The target is a bacterial UPF0033 domain-containing protein. The site of interest is a largely helical surface with an adjoining loop, where exposed leucines lie among a few charged side chains. The binder is a 121-residue nanobody. All structures and binding effects described here are computed, so however reasonable they look, none has been measured.

Target sequence: MADSTADTHLQTLDARGLHCPLPLLRTKLKLAGMSAGEQLEVLASDAGAWGDIPAYLALSDHALVSREETPEGDYRFVIKALCEEDPS

Starting nanobody: QVQLQESGGGLVQPGGSLRLSCAASGRTSSYYADSWFRQAPGKEREFVATAFSDIPHTFYADSVQGRFTVSRDNAKNTVYLQMNSLKPEDTAVYYCAIYDLLEEEEEYQYWGQGTQVTVSS

Modelled complex:
């Protein structure tokens, strides 16, 4: 059950079952077509994605909103497209 | 049409080094990933390394991290794989491949024919 306000701008990329580097490549492709402020949910199962996707995002204009391991052992990322660089 | 030609494979002793080259021709896009894969006899093809056309960061399989370096020479349209500290388990046919991010395909679109690397005393 959803416990937050629905975000009609959230898109989902299901990359479960794909092996490195495809989850990263598909994420990069999908983000290139998105507008600033839109959010992308990425689902992955390859252990390499856990590190590769955040490492790519750190070099991009996109922001990692959350990264979590699901109860099934998959990985879930939420990404905000074309965000300002994180102030330190 | 994109065509890929690998070179630089050979026989080397454990601990040695080799540098592979992949010359690309016919590329019509500037938005892509250049990747190296390898396949040992009787095994599935596995990812080795990738470099992107638009960012300087490179990505590696855990088994080669710290030993292999991928790089590109844009003027020559060539990607390189520097392989150091080679081990017998690195023995494989090495392939270069291109993922063109503008063609909206879900798989690597272009593959070379491969170059054999053998690490043996």
């Amino acid at each position: 059950m959803a416990d937050s306000t629905a975000d009609t701008h959230l898109q989902t990329l299901d990359a479960r079952g794909l092996h490195c580097p495809l989850p990263l490549l598909r994420t990069k492709l999908k983000l290139a077509g998105m507008s600033a402020g839109e959010q992308l949910e990425v689902l992955a199962s390859d252990a390499g994605a856990w590190g590769d996707i955040p490492a790519y995002l750190a070099l991009s204009d996109h922001a990692l909103v959350s990264r979590e391991e699901t109860p099934e052992g998959d990985y879930r990322f939420v990404i905000k497209a074309l965000c300002e660089e994180d102030p330190s | 049409q994109v065509q890929l030609q690998e070179s630089g494979g050979g026989l080397v002793q454990p601990g040695g080094s080799l540098r592979l080259s992949c010359a690309a021709s016919g590329r019509t896009s500037s938005y892509y990933a250049d990747s190296w894969f390898r396949q040992a006899p009787g095994k599935e093809r596995e990812f080795v390394a990738t470099a992107f056309s638009d960012i300087p960061h490179t990505f590696y399989a855990d088994s080669v991290q710290g030993r292999f370096t991928v790089s590109r020479d844009n003027a020559k349209n060539t990607v390189y794989l520097q392989m150091n500290s080679l081990k017998p388990e690195d023995t494989a046919v090495y392939y270069c491949a291109i993922y063109d991010l503008l063609e909206e395909e879900e798989e690597y679109q272009y593959w070379g024919q491969g170059t054999q690397v053998t690490v043996s005393s």

Numbering runs sequentially along each chain, without an antibody scheme. On the target, loop residues C20 and P21 lead into a helical stretch bearing L22, L24, L25, R26, K28 and L29, with D52, A55, Y56 and L59 on a helical stretch nearby. Substitutions always refer to the binder. Each variant is built on and compared with the reference, the best design so far.

Variant 1 makes two CDR3 substitutions, L101M and E104P. L101 rests against target K28, while E104 only grazes target L29. The predicted effect is positive. M101 reaches target L25 and L29 as well as K28, and P104 settles against L29. Binder Y31 also gains a hydrogen bond to target K28, and framework F37 meets target P21. A flexible methionine and a nonpolar proline probably cover these leucines better, though their contributions cannot be separated. This becomes the reference.

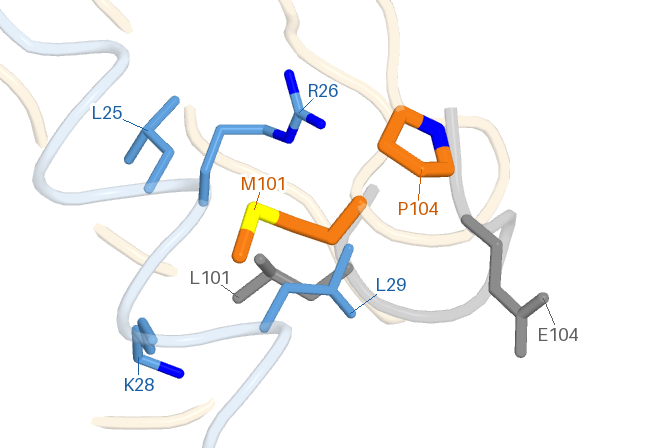
L101M and E104P beside target L25, R26, K28 and L29, with old side chains in gray, new ones in orange and target residues in blue. Dashes in these pictures mark polar contacts in a single prediction; a bond that most other predictions lack is treated as absent in the text.

Variant 2 combines F52Y, Y99F, M101L and Q109E. F52, in CDR2, lies on target L24, L25 and K28. In CDR3, Y99 covers target L22 and L25, M101 has its new contacts, and Q109 has no stable partner. The set is computed to be unfavorable. Y52 hydrogen-bonds to target D52, but the nanobody shifts, and framework F37 and F47 both lose target P21. The added polar bond may not repay the lost nonpolar packing.

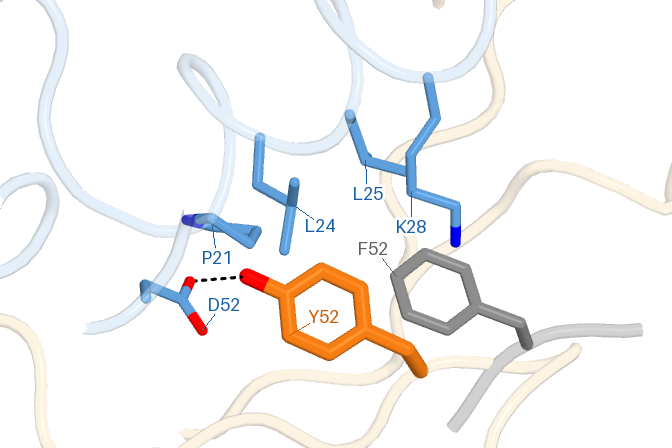
F52Y with target P21, L24, L25, K28 and D52.

Variant 3 pairs F52Y with Y99L and Y108D, altering the rings at 52 and 99 along with CDR3's Y108, which spans target P21, L22 and L25. Here the predicted effect is strongly negative. Y52 loses target K28, L99 keeps only target L25, and D108 makes no lasting contact. A short, charged aspartate is likely a poor cover for proline and leucine.

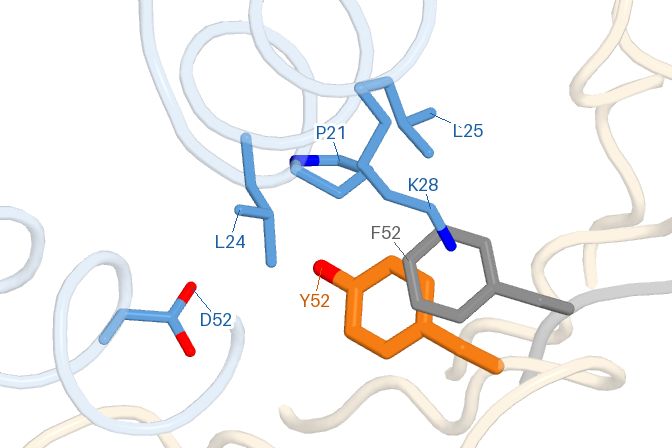
F52Y near target P21, L24, L25, K28 and D52.

Variant 4 carries D54Y, Y99E and Y108I. D54, in CDR2, forms a salt bridge with target K28, and the two tyrosines share target L22 and L25. The combination is computed to be highly unfavorable. No reliable binding arrangement emerges, so new contacts cannot be read. Removing an ion pair while putting charge beside leucines is a plausible cause.

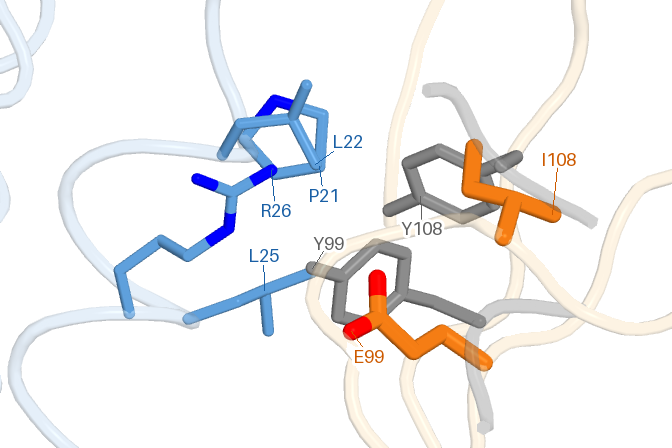
Y99E and Y108I with target P21, L22, L25 and R26.

Variant 5 introduces D54E, H57R, F59I and Y99V. Besides the salt bridge and the ring at 99, this involves CDR2's H57, against target L59, and F59, against target L24, A55 and Y56. The predicted effect is sharply negative, again without a dependable model of the complex. Isoleucine and valine may be too small to replace the rings.

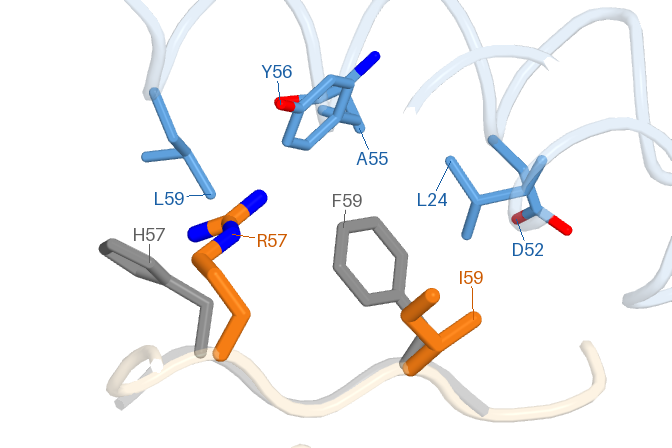
F59I and H57R, overlaid on the earlier design's pose, with target L24, D52, A55, Y56 and L59.

In variant 6, Y99R and Y108V replace just the two tyrosines over the target's P21, L22 and L25 patch. This is computed to be very unfavorable, and the nanobody's placement is uncertain. With nothing else changed, the result suggests that at least one of these positions needs a broad, uncharged side chain.

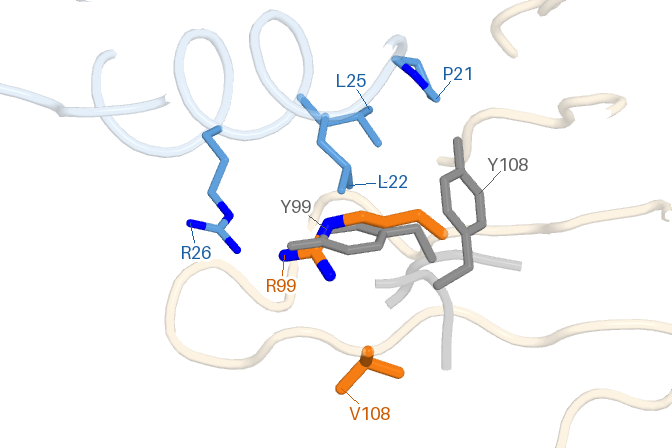
Y99R and Y108V beside target P21, L22, L25 and R26.

Variant 7 brings together A33E, D54W, M101T and E105Y. A33, in CDR1, touches target L25, D54 pairs with target K28, M101 spans target L25, K28 and L29, and E105 brushes target R26. A large negative effect is predicted, with no trustworthy pose. Charge next to a leucine, a lost salt bridge and a shorter side chain at 101 could each contribute.

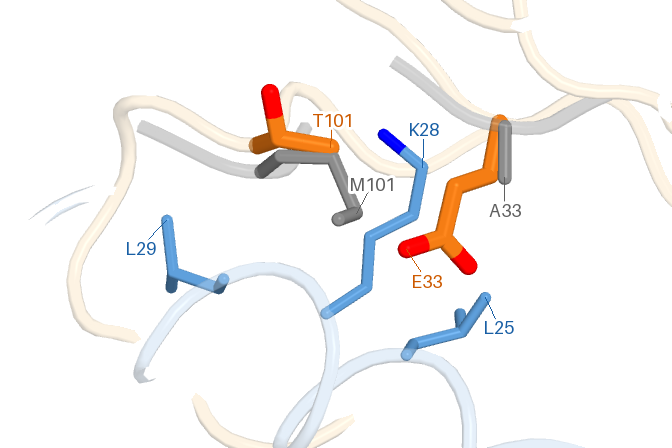
M101T and A33E, superimposed on the earlier design's pose, with target L25, K28 and L29.

Variant 8 contains D54E, Y99I, M101F and E107W. The first three positions hold target K28 and the neighboring leucines, whereas E107 scarcely reaches target L22. The outcome is computed to be strongly unfavorable. The binder moves: I99 now meets target K28, F101 lies on target K28, Y56 and L59, and W107 finds target L25. E54 keeps its charge but forms no salt bridge. These new contacts apparently cannot make up for the original arrangement.

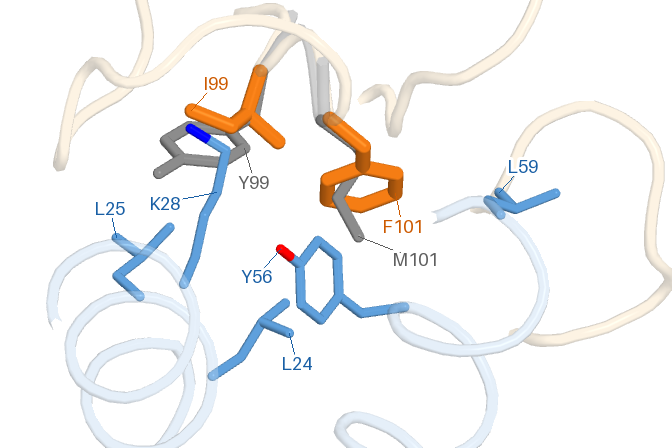
M101F and Y99I with target L24, L25, K28, Y56 and L59, the old binder overlaid on the new pose.

Variant 9 makes F59W and Y108I. F59 sits on target L24, A55 and Y56, and Y108 on target P21, L22 and L25. The predicted effect is heavily negative, and no convincing complex is obtained. Tryptophan may crowd its niche, isoleucine may cover too little, or both.

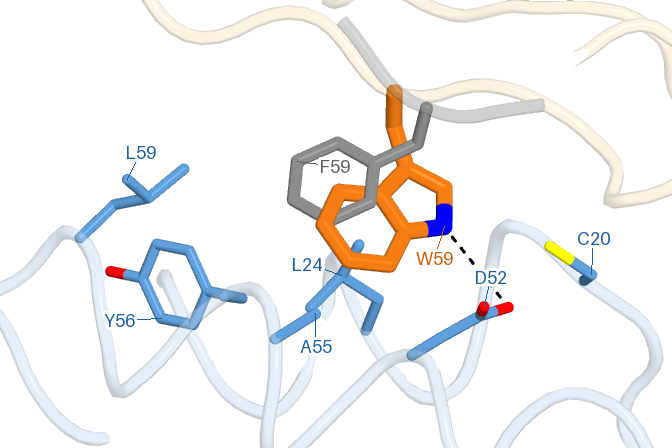
F59W with target C20, L24, D52, A55, Y56 and L59.

Variant 10 has F52Y and M101K, at two positions that both contact target L25 and K28. The pair is computed to be very unfavorable. As in variant 2, Y52 hydrogen-bonds to target D52 and the pose shifts. K101 has no steady partner, perhaps because its positive charge is unwelcome near target K28.

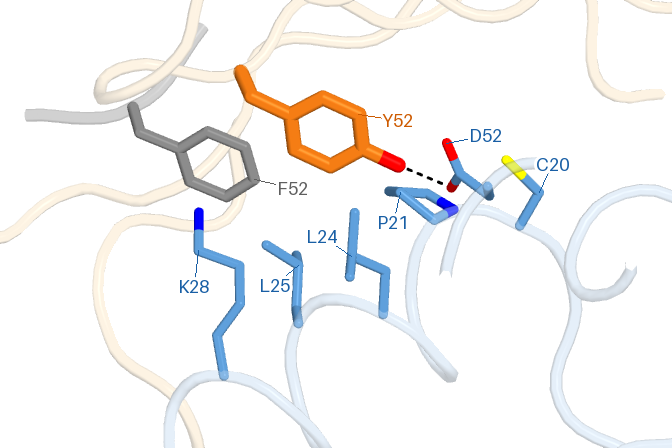
F52Y among target C20, P21, L24, L25, K28 and D52.

Variant 11 consists of Y31I in CDR1 and I55L and T58V in CDR2. Y31 hydrogen-bonds to target K28 and touches target L29, I55 lies on target K28 and Y56, and T58 has no regular contact. The predicted effect is positive. I31 leaves the interface, L55 keeps the same partners, and V58 still has none. Elsewhere, binder T50 meets target P21 and binder E106 gains a backbone hydrogen bond with target R26. The local contacts do not explain the gain, which may reflect subtle reseating of the loops. All three substitutions enter the reference.

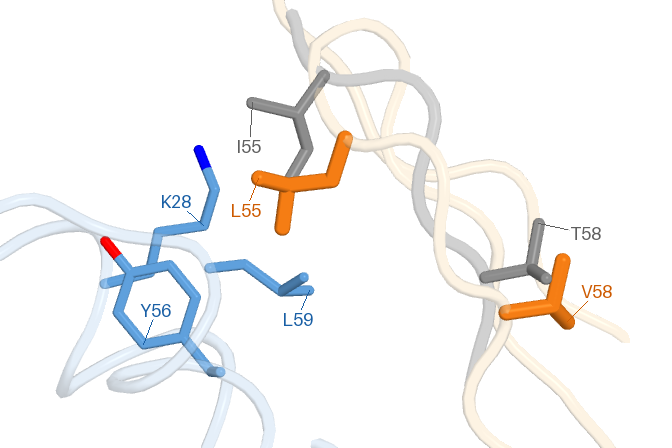
I55L and T58V near target K28, Y56 and L59.

Variant 12 tests A33I and L55I. A33 has no persistent contact in this reference, and L55 rests on target K28 and Y56. The changes are computed to be highly unfavorable. I33 reaches target L25, but I55 loses target K28, and binder F59, P104 and Y108 lose target A55, L29 and L25, respectively. Extra bulk at 33 might prop the surfaces apart, or isoleucine's branching may fit less well at 55.

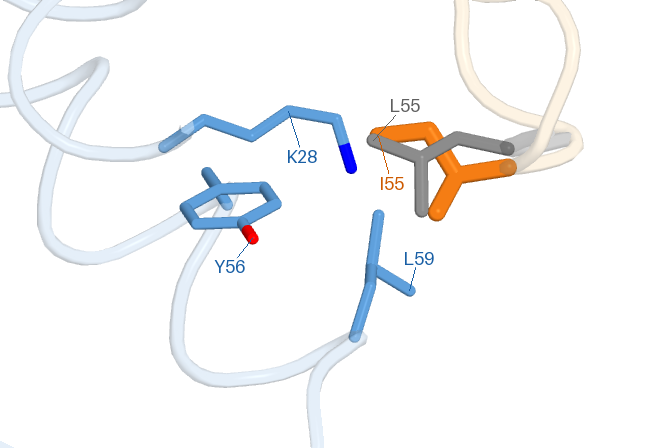
L55I with target K28, Y56 and L59.

Variant 13 changes the middle of CDR3 with E103T and P104E. E103 has no stable partner, while P104 touches target L29. A negative effect is predicted. T103 barely reaches that leucine, E104 loses it, and binder M101 loses target K28. Together with variant 1, this hints that proline helps shape the loop, although it is never changed alone.

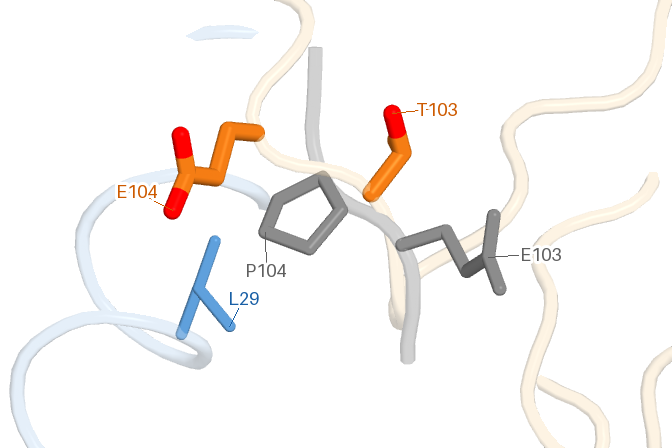
P104E and E103T beside target L29.

Variant 14 combines P56D, E103N, Y108F and Q109E. Of the old residues, only Y108 makes steady contact, here with target P21 and L25. This set is computed to be favorable. F108 adds target L22, while the other three remain out of contact. A ring without a hydroxyl may suit this nonpolar patch, but indirect effects of the other substitutions are equally possible. The reference takes on all four.

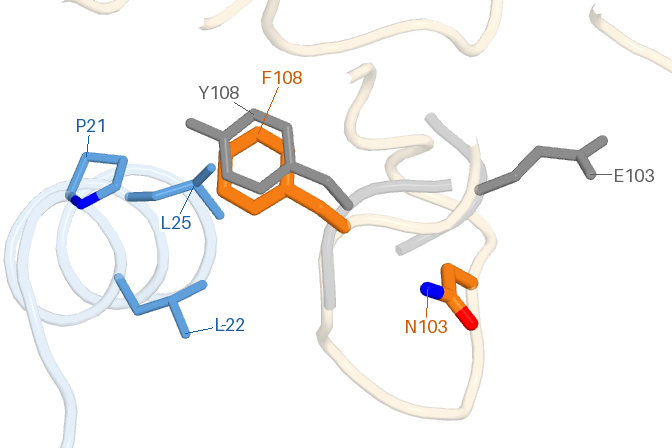
Y108F and E103N with target P21, L22 and L25.

Variant 15 makes L55I, D56P, E106Y and F108Y. L55 now touches target K28, Y56 and L59, and D56 has no partner. E106 holds target R26 through a salt bridge and a backbone hydrogen bond, and F108 covers target P21, L22 and L25. The predicted effect is strongly negative. I55 keeps only target Y56, and Y106 loses the arginine. Y108 retains all three contacts, so the losses at 55 and 106 are the likelier explanation.

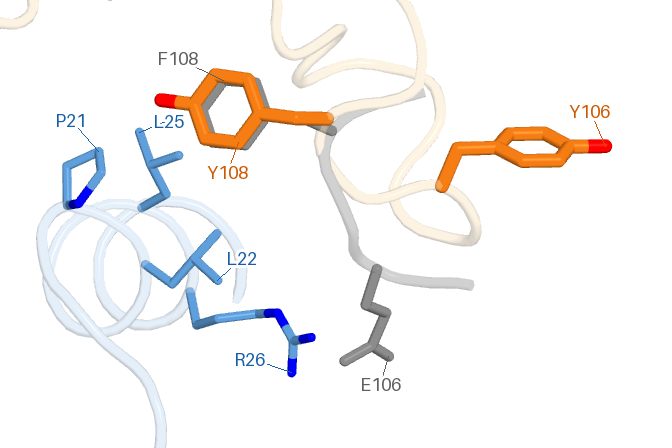
F108Y and E106Y near target P21, L22, L25 and R26.

Variant 16 adds a hydroxyl to each of two rings, through F52Y and F59Y. F52 lies on target L24, L25 and K28, and F59 on target L24, D52, A55 and Y56. The result is computed to be very unfavorable, with no reliable pose. At least one ring seems to lack room or a suitable environment for the polar group.

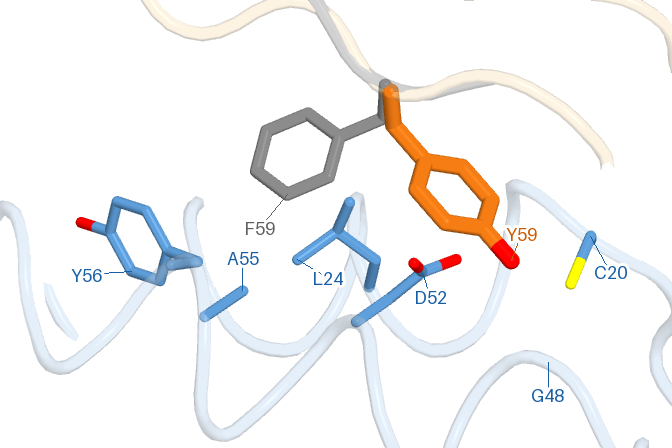
F59Y, placed on the earlier design's pose, with target C20, L24, G48, D52, A55 and Y56.

The best design overall is variant 14, carrying Y31I, I55L, P56D, T58V, L101M, E103N, E104P, Y108F and Q109E. It is predicted to be far better than the starting nanobody, and its interface is modelled with confidence.

Final sequence: QVQLQESGGGLVQPGGSLRLSCAASGRTSSIYADSWFRQAPGKEREFVATAFSDLDHVFYADSVQGRFTVSRDNAKNTVYLQMNSLKPEDTAVYYCAIYDMLNPEEEFEYWGQGTQVTVSS

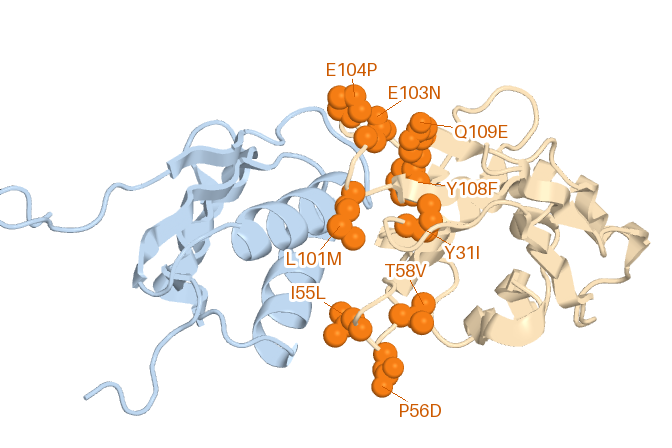
The final complex, with the target in pale blue, the binder in pale orange and side chains that differ from the start as orange spheres.

For this target, the predictions favor a broad nonpolar face supported by acidic side chains. Binder F37, F47 and T50 gather around target P21, while aromatic Y99 and F108 cover target L22 and L25. Phenylalanines at binder 52 and 59 share target L24, and binder L55 and H57 meet target L59. Target L29 is covered by binder M101 and Y32, the latter also hydrogen-bonding to its backbone and to target K28. The target's positive charges are matched by binder D54 at K28, and by binder E106 and E107 at R26.

The predictions argue against small or charged replacements at binder 99 and 108, added hydroxyls or bulk at 52 and 59, a return to isoleucine at 55, lysine at 101, and loss of the acids at 54 and 106. Because every variant changes several residues, these preferences are inferences from combinations, and none is established for a single position.